# Fitting a helical minibinder to translation initiation factor IF-3

The starting design was a 70-residue minibinder with two helices, both lying against the target, translation initiation factor IF-3 from Bacillota. All structures and binding effects described here were inferred by computation, and none was observed experimentally.

Target sequence: MAFCCPILFYIWRKTTIKELQTNNQIRDREVRLISADGAQMGVMSSRDAQKIADDQGLDLVKISPNVDPPVCKIMDYGKFRYEQQKKEKEARKNQHIVELKEVYLSATIDVGDLTRLAKQAKKFIDDGNKVKASIRLKGRQQAHPEIAMDVIKEFIKLVGEDVAIEKAPIQEGRNIFVIFAPNAKK

Starting binder sequence: SIAEELIAMLMEINREFAKQIEEAAKQGKLSEKEAKEALKELYEQMAIQFQILYTIAKEEEEREKRKHHQ

Backbone model:
Amino acid sequence: MAFCCPILFYIWRKTTIKELQTNNQIRDREVRLISADGAQMGVMSSRDAQKIADDQGLDLVKISPNVDPPVCKIMDYGKFRYEQQKKEKEARKNQHIVELKEVYLSATIDVGDLTRLAKQAKKFIDDGNKVKASIRLKGRQQAHPEIAMDVIKEFIKLVGEDVAIEKAPIQEGRNIFVIFAPNAKK
Amino acid sequence: SIAEELIAMLMEINREFAKQIEEAAKQGKLSEKEAKEALKELYEQMAIQFQILYTIAKEEEEREKRKHHQ
């Protein structure tokens, strides 16, 4: 494609189609006509352009209202709209939304529960989500945050050292937490 | 090609409109809200224009294939 620009292609894929002026909605005296197969037919009266479209059983569609004379194309407008709406629905279905999932640990958690929660966190990460794993220090635990930090480090090992960490283990007040980045696209 | 000619023309025209909207906002002739909405409408028109230009480019490719088949 000789003229495809990445920004223009990106804009084309992301926007919702508005209705264009067609047929008797086109009030201009002259138009620059593009044929159904994409050839330039030159400037002519809108009446003559409409007749050409009608003879082919197609629509006259104004694609460039901001130009004088405006550019019009002969095409099946209903089919064009249906196909673009179908593409938009498919793009929305395939859109992936990153969520932050929270997993709560304790400084006194046993190995079985830690392993179960690590598997759950790994599943969230593999599904394309971020995971925040946190421990809230209670009572005497506040005097020994290194114990909770050790639990977080063991949790990281159980989730998998190949998983990227967005925020390294950190203490904020009574909370010690880590944030895992989502896995690369699958 | 006709698709390349049309995209160059429309790019320039749309750039001028965006510039005029921004200048009107700077001069206080449009509110920030009015300018934002006008730019949104311009970009929506651009998207439709380029969807059809993509179609025209594909039609040009099909015509070129028919010529080389002969």

On the binder's first helix, Ile2 and Leu6 rested against target Ile34, Met9 and Ile13 met target Val67, and Glu5 formed a salt bridge with target Arg32. On the second helix, Ile48 lay against target Ile17 and Leu20, Ile52 against target Ile63 and Phe80, and Ile56 against target Ile34 and Lys73. Further along, binder Glu59 and Arg63 hydrogen-bonded to the backbone of the target loop around Gly38.

Each mutant was built on, and compared with, the best design up to that point, called the baseline.

## Mutant 1

With Phe17 to Val and Glu41 to Met, predicted affinity increased. Phe17, on the first helix, had lain against target Asn66, and Glu41, on the second, had grazed target Lys18. Neither replacement kept a steady contact, but binder Gln49 gained a hydrogen bond to the backbone of target Ile63, and binder Gln51 and Ile52 reached target Gln84 and Met75, respectively. The benefit may therefore have come indirectly, through better seating of the second helix. Both substitutions were carried forward.

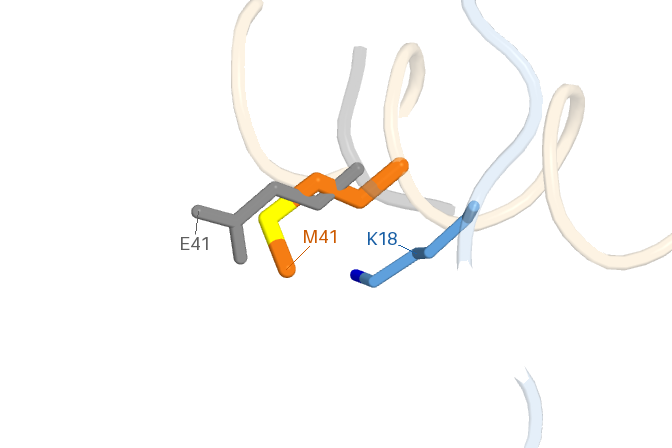
Glu41 to Met beside target Lys18, with the old side chain gray, the new one orange and target residues blue. Here and below, any dashes link polar atoms that lie close in one sampled model; the text follows the consensus of the predictions, so the two can differ.

## Mutant 2

Glu5 to Lys, Glu59 to Asn and Arg63 to Ile together made predicted affinity far lower, and the complex could not be placed reliably. The glutamates had paired with target Arg32 and Lys73, while Arg63 had bonded to the backbone of target Asp37 and Gly38. Isoleucine has no side-chain donor for such bonds, and asparagine lacks the charge for a salt bridge. The combined polar losses may explain the result. The baseline stood.

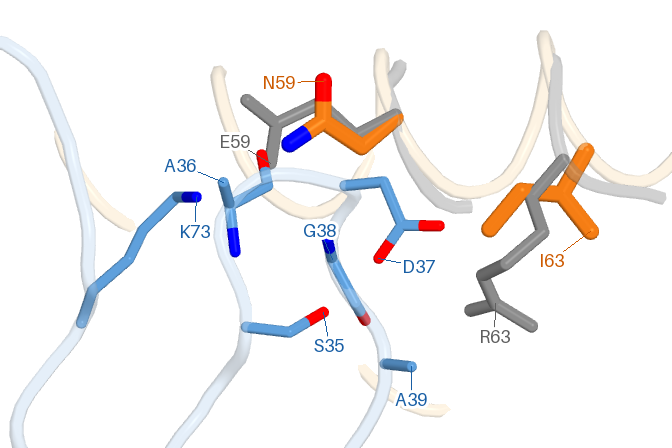
Glu59 to Asn and Arg63 to Ile, laid onto the earlier pose near target Asp37, Gly38 and Lys73.

## Mutant 3

The combination of Leu42 to Arg, Ile52 to Phe and Ile56 to Ala was predicted to be very harmful and was dropped. No dependable pose emerged. Leu42 had no steady target contact, but Ile52 had sat among target Ile63, Met75 and Phe80, and Ile56 against Ile34 and Lys73. A ring might crowd the first site and alanine underfill the second, though neither effect was isolated.

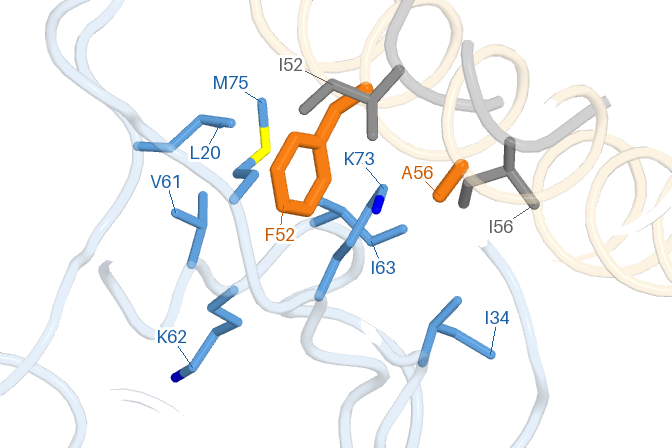
Ile52 to Phe and Ile56 to Ala, laid onto the earlier pose near target Ile34, Ile63, Lys73 and Met75.

## Mutant 4

Ala47 to Thr and Gln51 to Pro left predicted affinity essentially unchanged, so the baseline stayed. Thr47 only brushed target Gln84. Pro51 retained contact with target Phe80 but lost the glutamine's hydrogen bond to Gln84. Proline usually strains a helix, so this tolerance was notable and suggested that the bond contributed little.

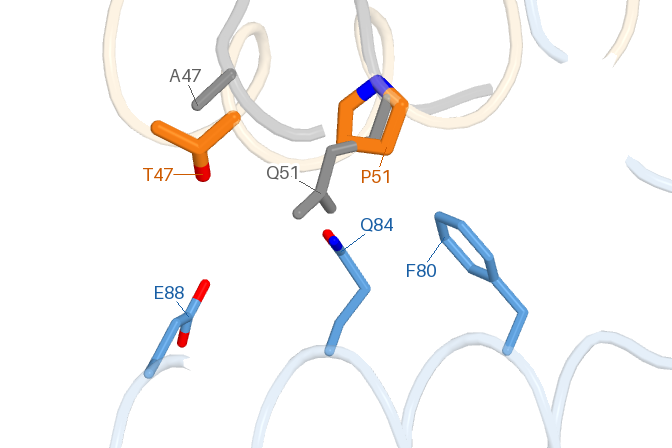
Gln51 to Pro and Ala47 to Thr near target Phe80 and Gln84, with the old binder laid onto the new pose.

## Mutant 5

For Tyr54 to Glu and Glu59 to Met, the predicted effect was neutral, and neither was kept. The binder did adopt a different pose. Glu54 formed a salt bridge with target Lys87, where tyrosine had made no steady contact. Position 59 left target Asp37, Gly38 and Lys73 to lie against Lys79, Phe80 and Glu83. One set of interactions apparently substituted for another.

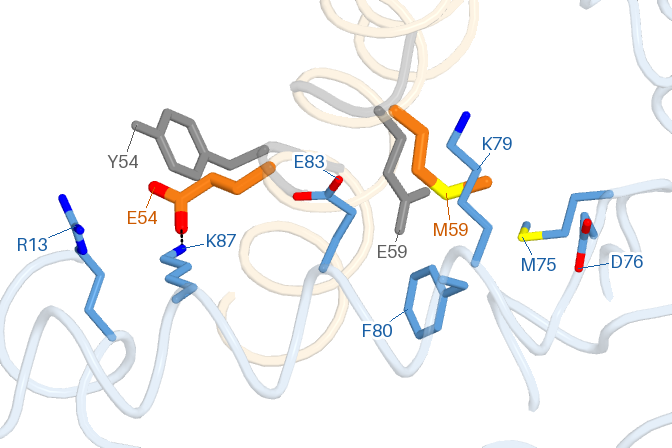
Glu59 to Met and Tyr54 to Glu near target Lys79, Phe80, Glu83 and Lys87, with the old binder laid onto the new pose.

## Mutant 6

After Phe50 to Asp and Glu60 to Leu, the modelled interface deteriorated severely, leaving no convincing arrangement. Phe50 had made no steady target contact in the baseline and Glu60 had only skimmed target Gly38, so the contacts did not explain this. Aspartate is a poor helix former and may have unsettled the binder itself. Both were discarded.

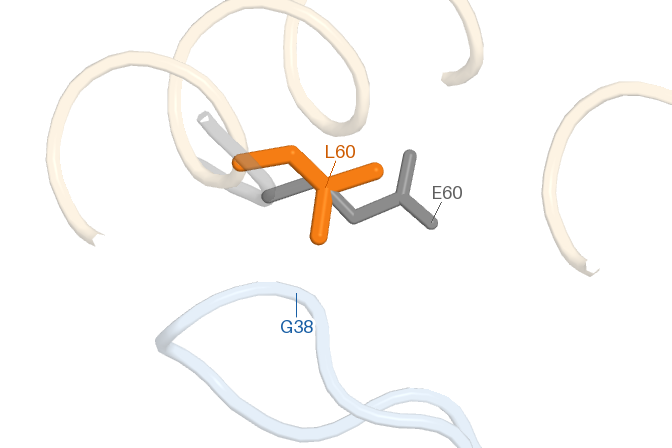
Glu60 to Leu, laid onto the earlier pose beside target Gly38.

## Mutant 7

Ile2 to Asn and Tyr43 to Met gave a much higher predicted affinity. Near the binder's N-terminus, Ile2 had rested on target Ala39 and Gln40. Asn2 lay against Gly38 and Ala39 and hydrogen-bonded to the backbone of Asp37, a natural role for a small amide beside a loop. Position 43 made no steady target contact before or after.

The pose also shifted. Binder Met9 moved from target Val67 to Arg32 and Val71, and binder Val17 reached target Asn66, while binder Glu5 lost its salt bridge and Leu6 lost target Val71. Asn2 offered the more visible explanation, but it was not tested alone. This mutant became the baseline.

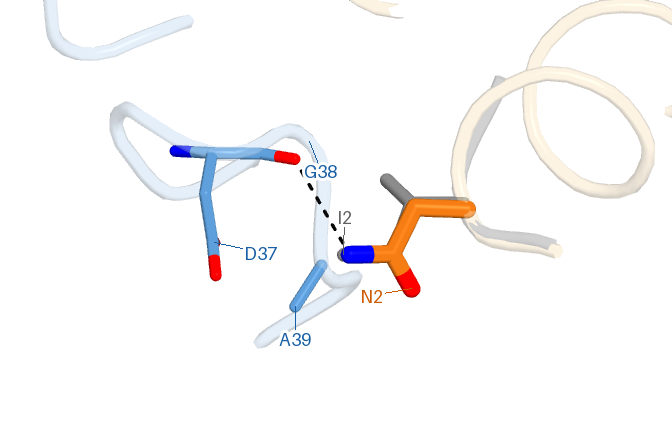
Ile2 to Asn beside target Asp37, Gly38 and Ala39, with the old binder laid onto the new pose.

## Mutant 8

Glu37 to Met and Met41 to Leu sharply decreased predicted affinity and were rejected. Early in the second helix, Glu37 had touched target Tyr10, and Met41 had touched target Phe9 and Arg13. The pose shifted, and neither new side chain found a steady partner. Hydrophobic character alone evidently did not preserve these contacts.

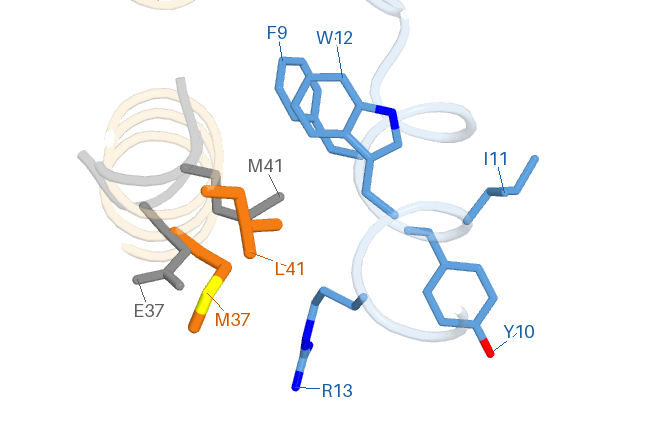
Met41 to Leu and Glu37 to Met near target Phe9, Tyr10 and Arg13.

## Mutant 9

Glu37 to Leu and Met41 to Gln were predicted to be harmless, but offered no gain to keep. Again the pose shifted and position 37 lost target Tyr10, while Gln41 traded target Phe9 and Arg13 for Ile17. The old contacts thus seemed dispensable, so their loss was probably not enough to explain the previous result.

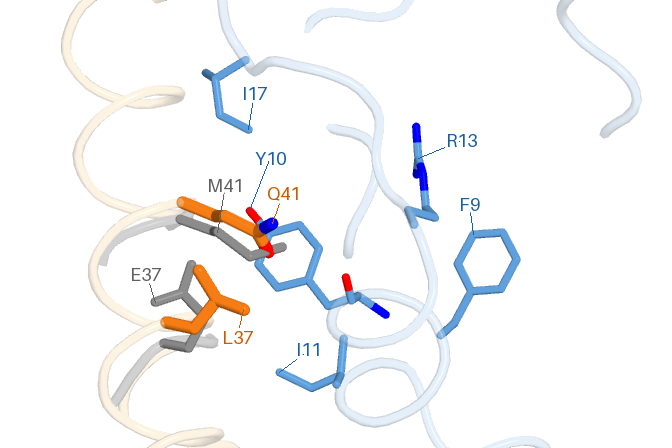
Met41 to Gln and Glu37 to Leu near target Phe9, Tyr10, Arg13 and Ile17.

## Mutant 10

With Met41 to Glu and Gln51 to Asn, predicted affinity held about level, and the baseline remained. The restored Glu41 had no steady target contact. The shorter Asn51 lost the hydrogen bond to target Gln84 and only grazed Phe80, Gln84 and Lys87. Neither old side chain appeared essential here.

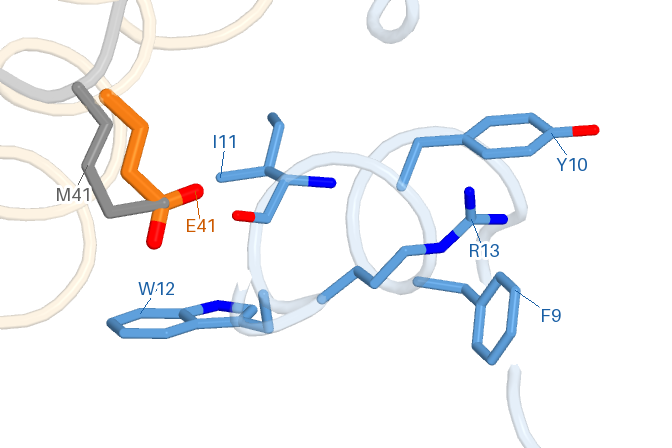
Met41 to Glu near target Phe9, Tyr10 and Arg13.

## Mutant 11

The modelled interface improved with Glu44 to Ala, Ala47 to Lys and Gln51 to Ala. Positions 44 and 47 had no steady target contact in either form. Ala51 still lay against target Phe80, without the hydrogen bond to Gln84, consistent with the tolerance of proline and asparagine there. No new contact accounted for the gain, although alanine's preference for helices may have helped. All three were carried forward.

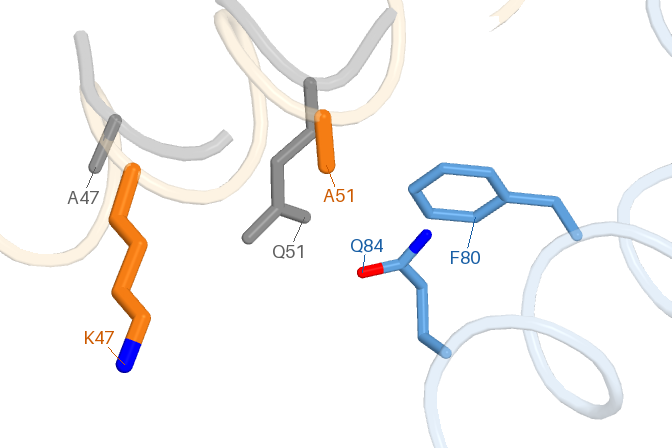
Gln51 to Ala and Ala47 to Lys near target Phe80 and Gln84.

## Mutant 12

Leu6 to Phe, Leu10 to Phe and Leu30 to Val had a strongly negative predicted effect, with no trustworthy pose, and were set aside. Leu6 had rested on target Ile34, and Leu10 had lightly touched target Ile63 and Ser64. Aromatic rings may have been too bulky against these strands. Leu30, in the binder's connecting loop, had no steady target contact but could have mattered to the fold.

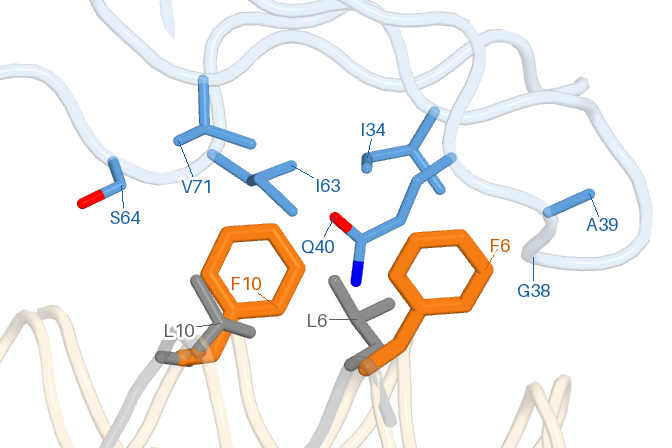
Leu6 to Phe and Leu10 to Phe, laid onto the earlier pose near target Ile34, Ile63 and Ser64.

## Mutant 13

Predicted affinity was far lower with Glu34 to His and Ile52 to Leu, and the binder's placement became uncertain. Glu34 had no steady target contact, whereas Ile52 had nestled among target Ile63, Lys73, Met75 and Phe80. Leucine has the same size but branches differently. Alongside the phenylalanine result, this suggested a site sensitive to shape, although both tests included other substitutions. The baseline was retained.

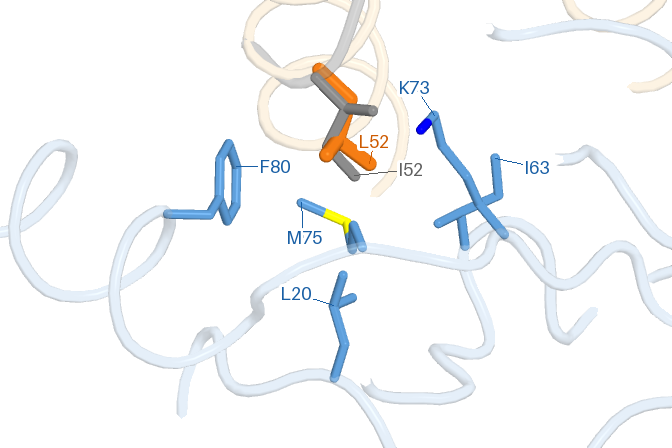
Ile52 to Leu among target Leu20, Ile63, Lys73, Met75 and Phe80.

## Mutant 14

Ile7 to Leu and Ile56 to Val were predicted to be helpful together. Position 7 remained without a steady target contact. Val56 stayed against target Gly38 but no longer reached Lys73, and the backbone of binder Glu5 gained a hydrogen bond to target Gln40. Removing one carbon while keeping the branch, which alanine had lacked, may have let the binder settle against this loop. The pair joined the baseline.

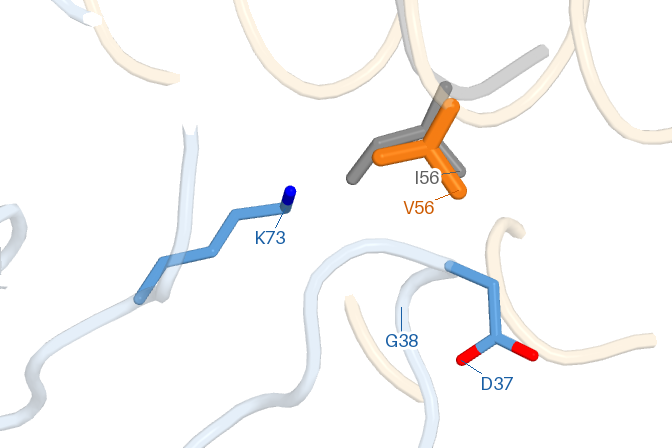
Ile56 to Val near target Asp37, Gly38 and Lys73.

## Mutant 15

Glu5 to Arg, Ile48 to Val and Lys65 to Arg made no appreciable difference to predicted affinity and were not adopted. Arg5 only brushed target Gln40, without the backbone hydrogen bond. Val48 lost target Ile17 but kept Leu20 and Phe80, perhaps the more useful part of that greasy patch. Position 65 still had no steady partner. In this pose, a positive charge at position 5 seemed acceptable.

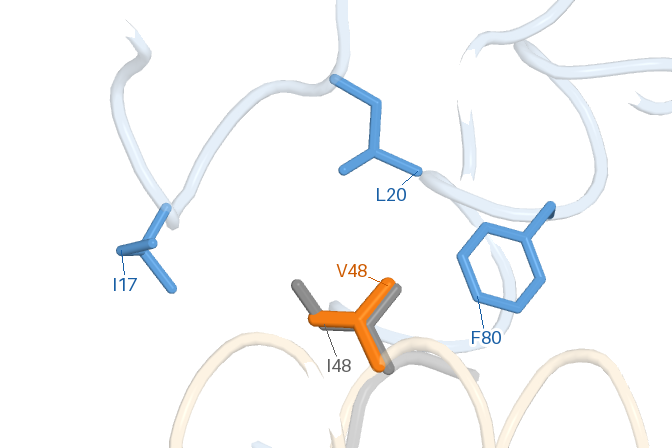
Ile48 to Val beside target Ile17, Leu20 and Phe80.

## Mutant 16

With Glu5 to Leu, Leu6 to Thr and Leu30 to Asn, predicted affinity decreased steeply, and no reliable complex formed in the model. Glu5 had bonded to target Gln40 through its backbone, which leucine could also supply. Threonine would offer target Ile34 less hydrophobic surface than Leu6 had, while asparagine might disturb the binder's loop. Positions 6 and 30 had both changed in mutant 12 too, so their effects could not be separated. The baseline held.

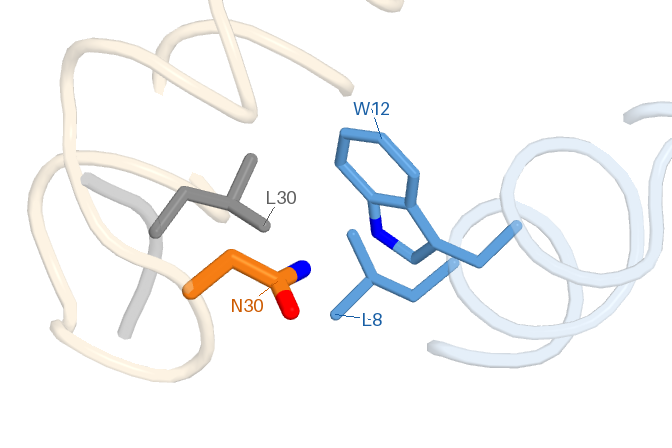
Leu30 to Asn, laid onto the earlier pose near target Leu8 and Trp12.

## Mutant 17

Ile13 to Gly, Gln20 to Arg and Lys40 to Glu were predicted to be markedly harmful and were not kept. Ile13 had lain against target Val67, whereas glycine only skimmed Asn66 and Val67. Arg20 lost the contact with target Phe3, and Glu40 made only faint contact with target Ile11 and Thr15. The pose shifted, and binder Glu5 lost its bond to target Gln40. Glycine was a plausible cause, since it removes a hydrophobic side chain and loosens a helix.

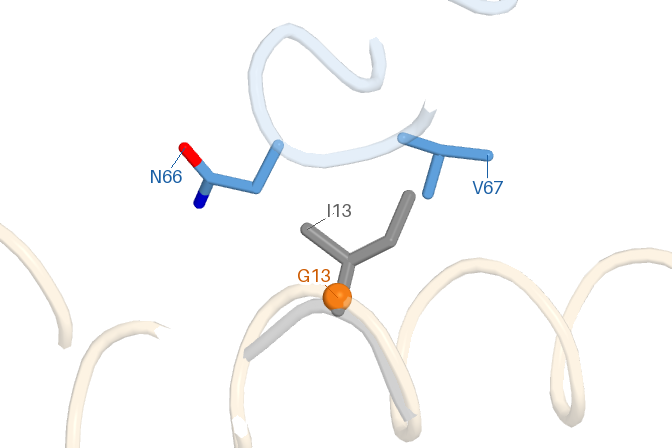
Ile13 to Gly near target Asn66 and Val67, with the old binder laid onto the new pose.

## The resulting design

The best design was mutant 14, which also carried the substitutions of mutants 1, 7 and 11. Its predicted affinity was far higher than that of the starting design, and its interface was modelled with confidence.

Final binder sequence: SNAEELLAMLMEINREVAKQIEEAAKQGKLSEKEAKEALKMLMAQMKIQFAILYTVAKEEEEREKRKHHQ

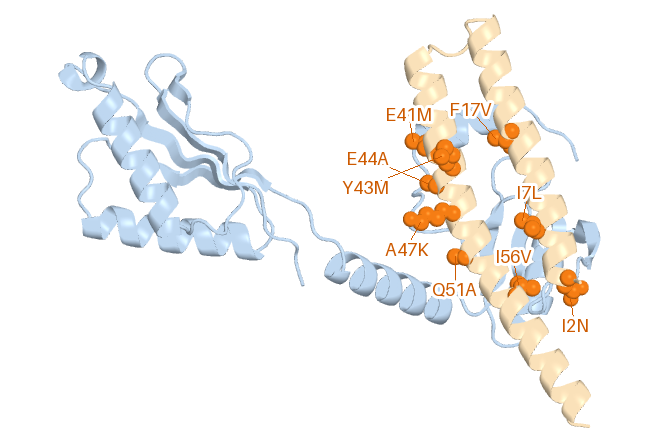
The whole final complex, with the target pale blue, the binder pale orange and side chains that differ from the start as orange spheres.

## What this target wants from a binder

The predictions favored aliphatic side chains against the target's strands and neighboring loops. On the binder's first helix, these were Leu6 on target Ile34, Met9 on Arg32 and Val71, Leu10 on Ile63, and Ile13 on Val67. On the second, they were Ile52 among target Ile63, Lys73, Met75 and Phe80, and isoleucine or valine at position 48 against Leu20 and Phe80. Small side chains suited the margins, with binder Ala51 on target Phe80 and Val56 on target Gly38.

The favored polar contacts came largely from neutral amides: binder Asn2 to the backbone of target Asp37, Gln49 to the backbone of target Ile63, and Gln45 to target Asn66. The salt bridge to target Arg32 and the hydrogen bond to target Gln84 appeared expendable.

The predictions disfavored combinations that put aromatic rings at binder positions 6, 10 or 52, leucine at 52, threonine at 6, glycine at 13 or alanine at 56. They also counseled care with binder Leu30 and Phe50, despite their lack of steady target contacts. Because substitutions always came in groups, each of these preferences remains an inference.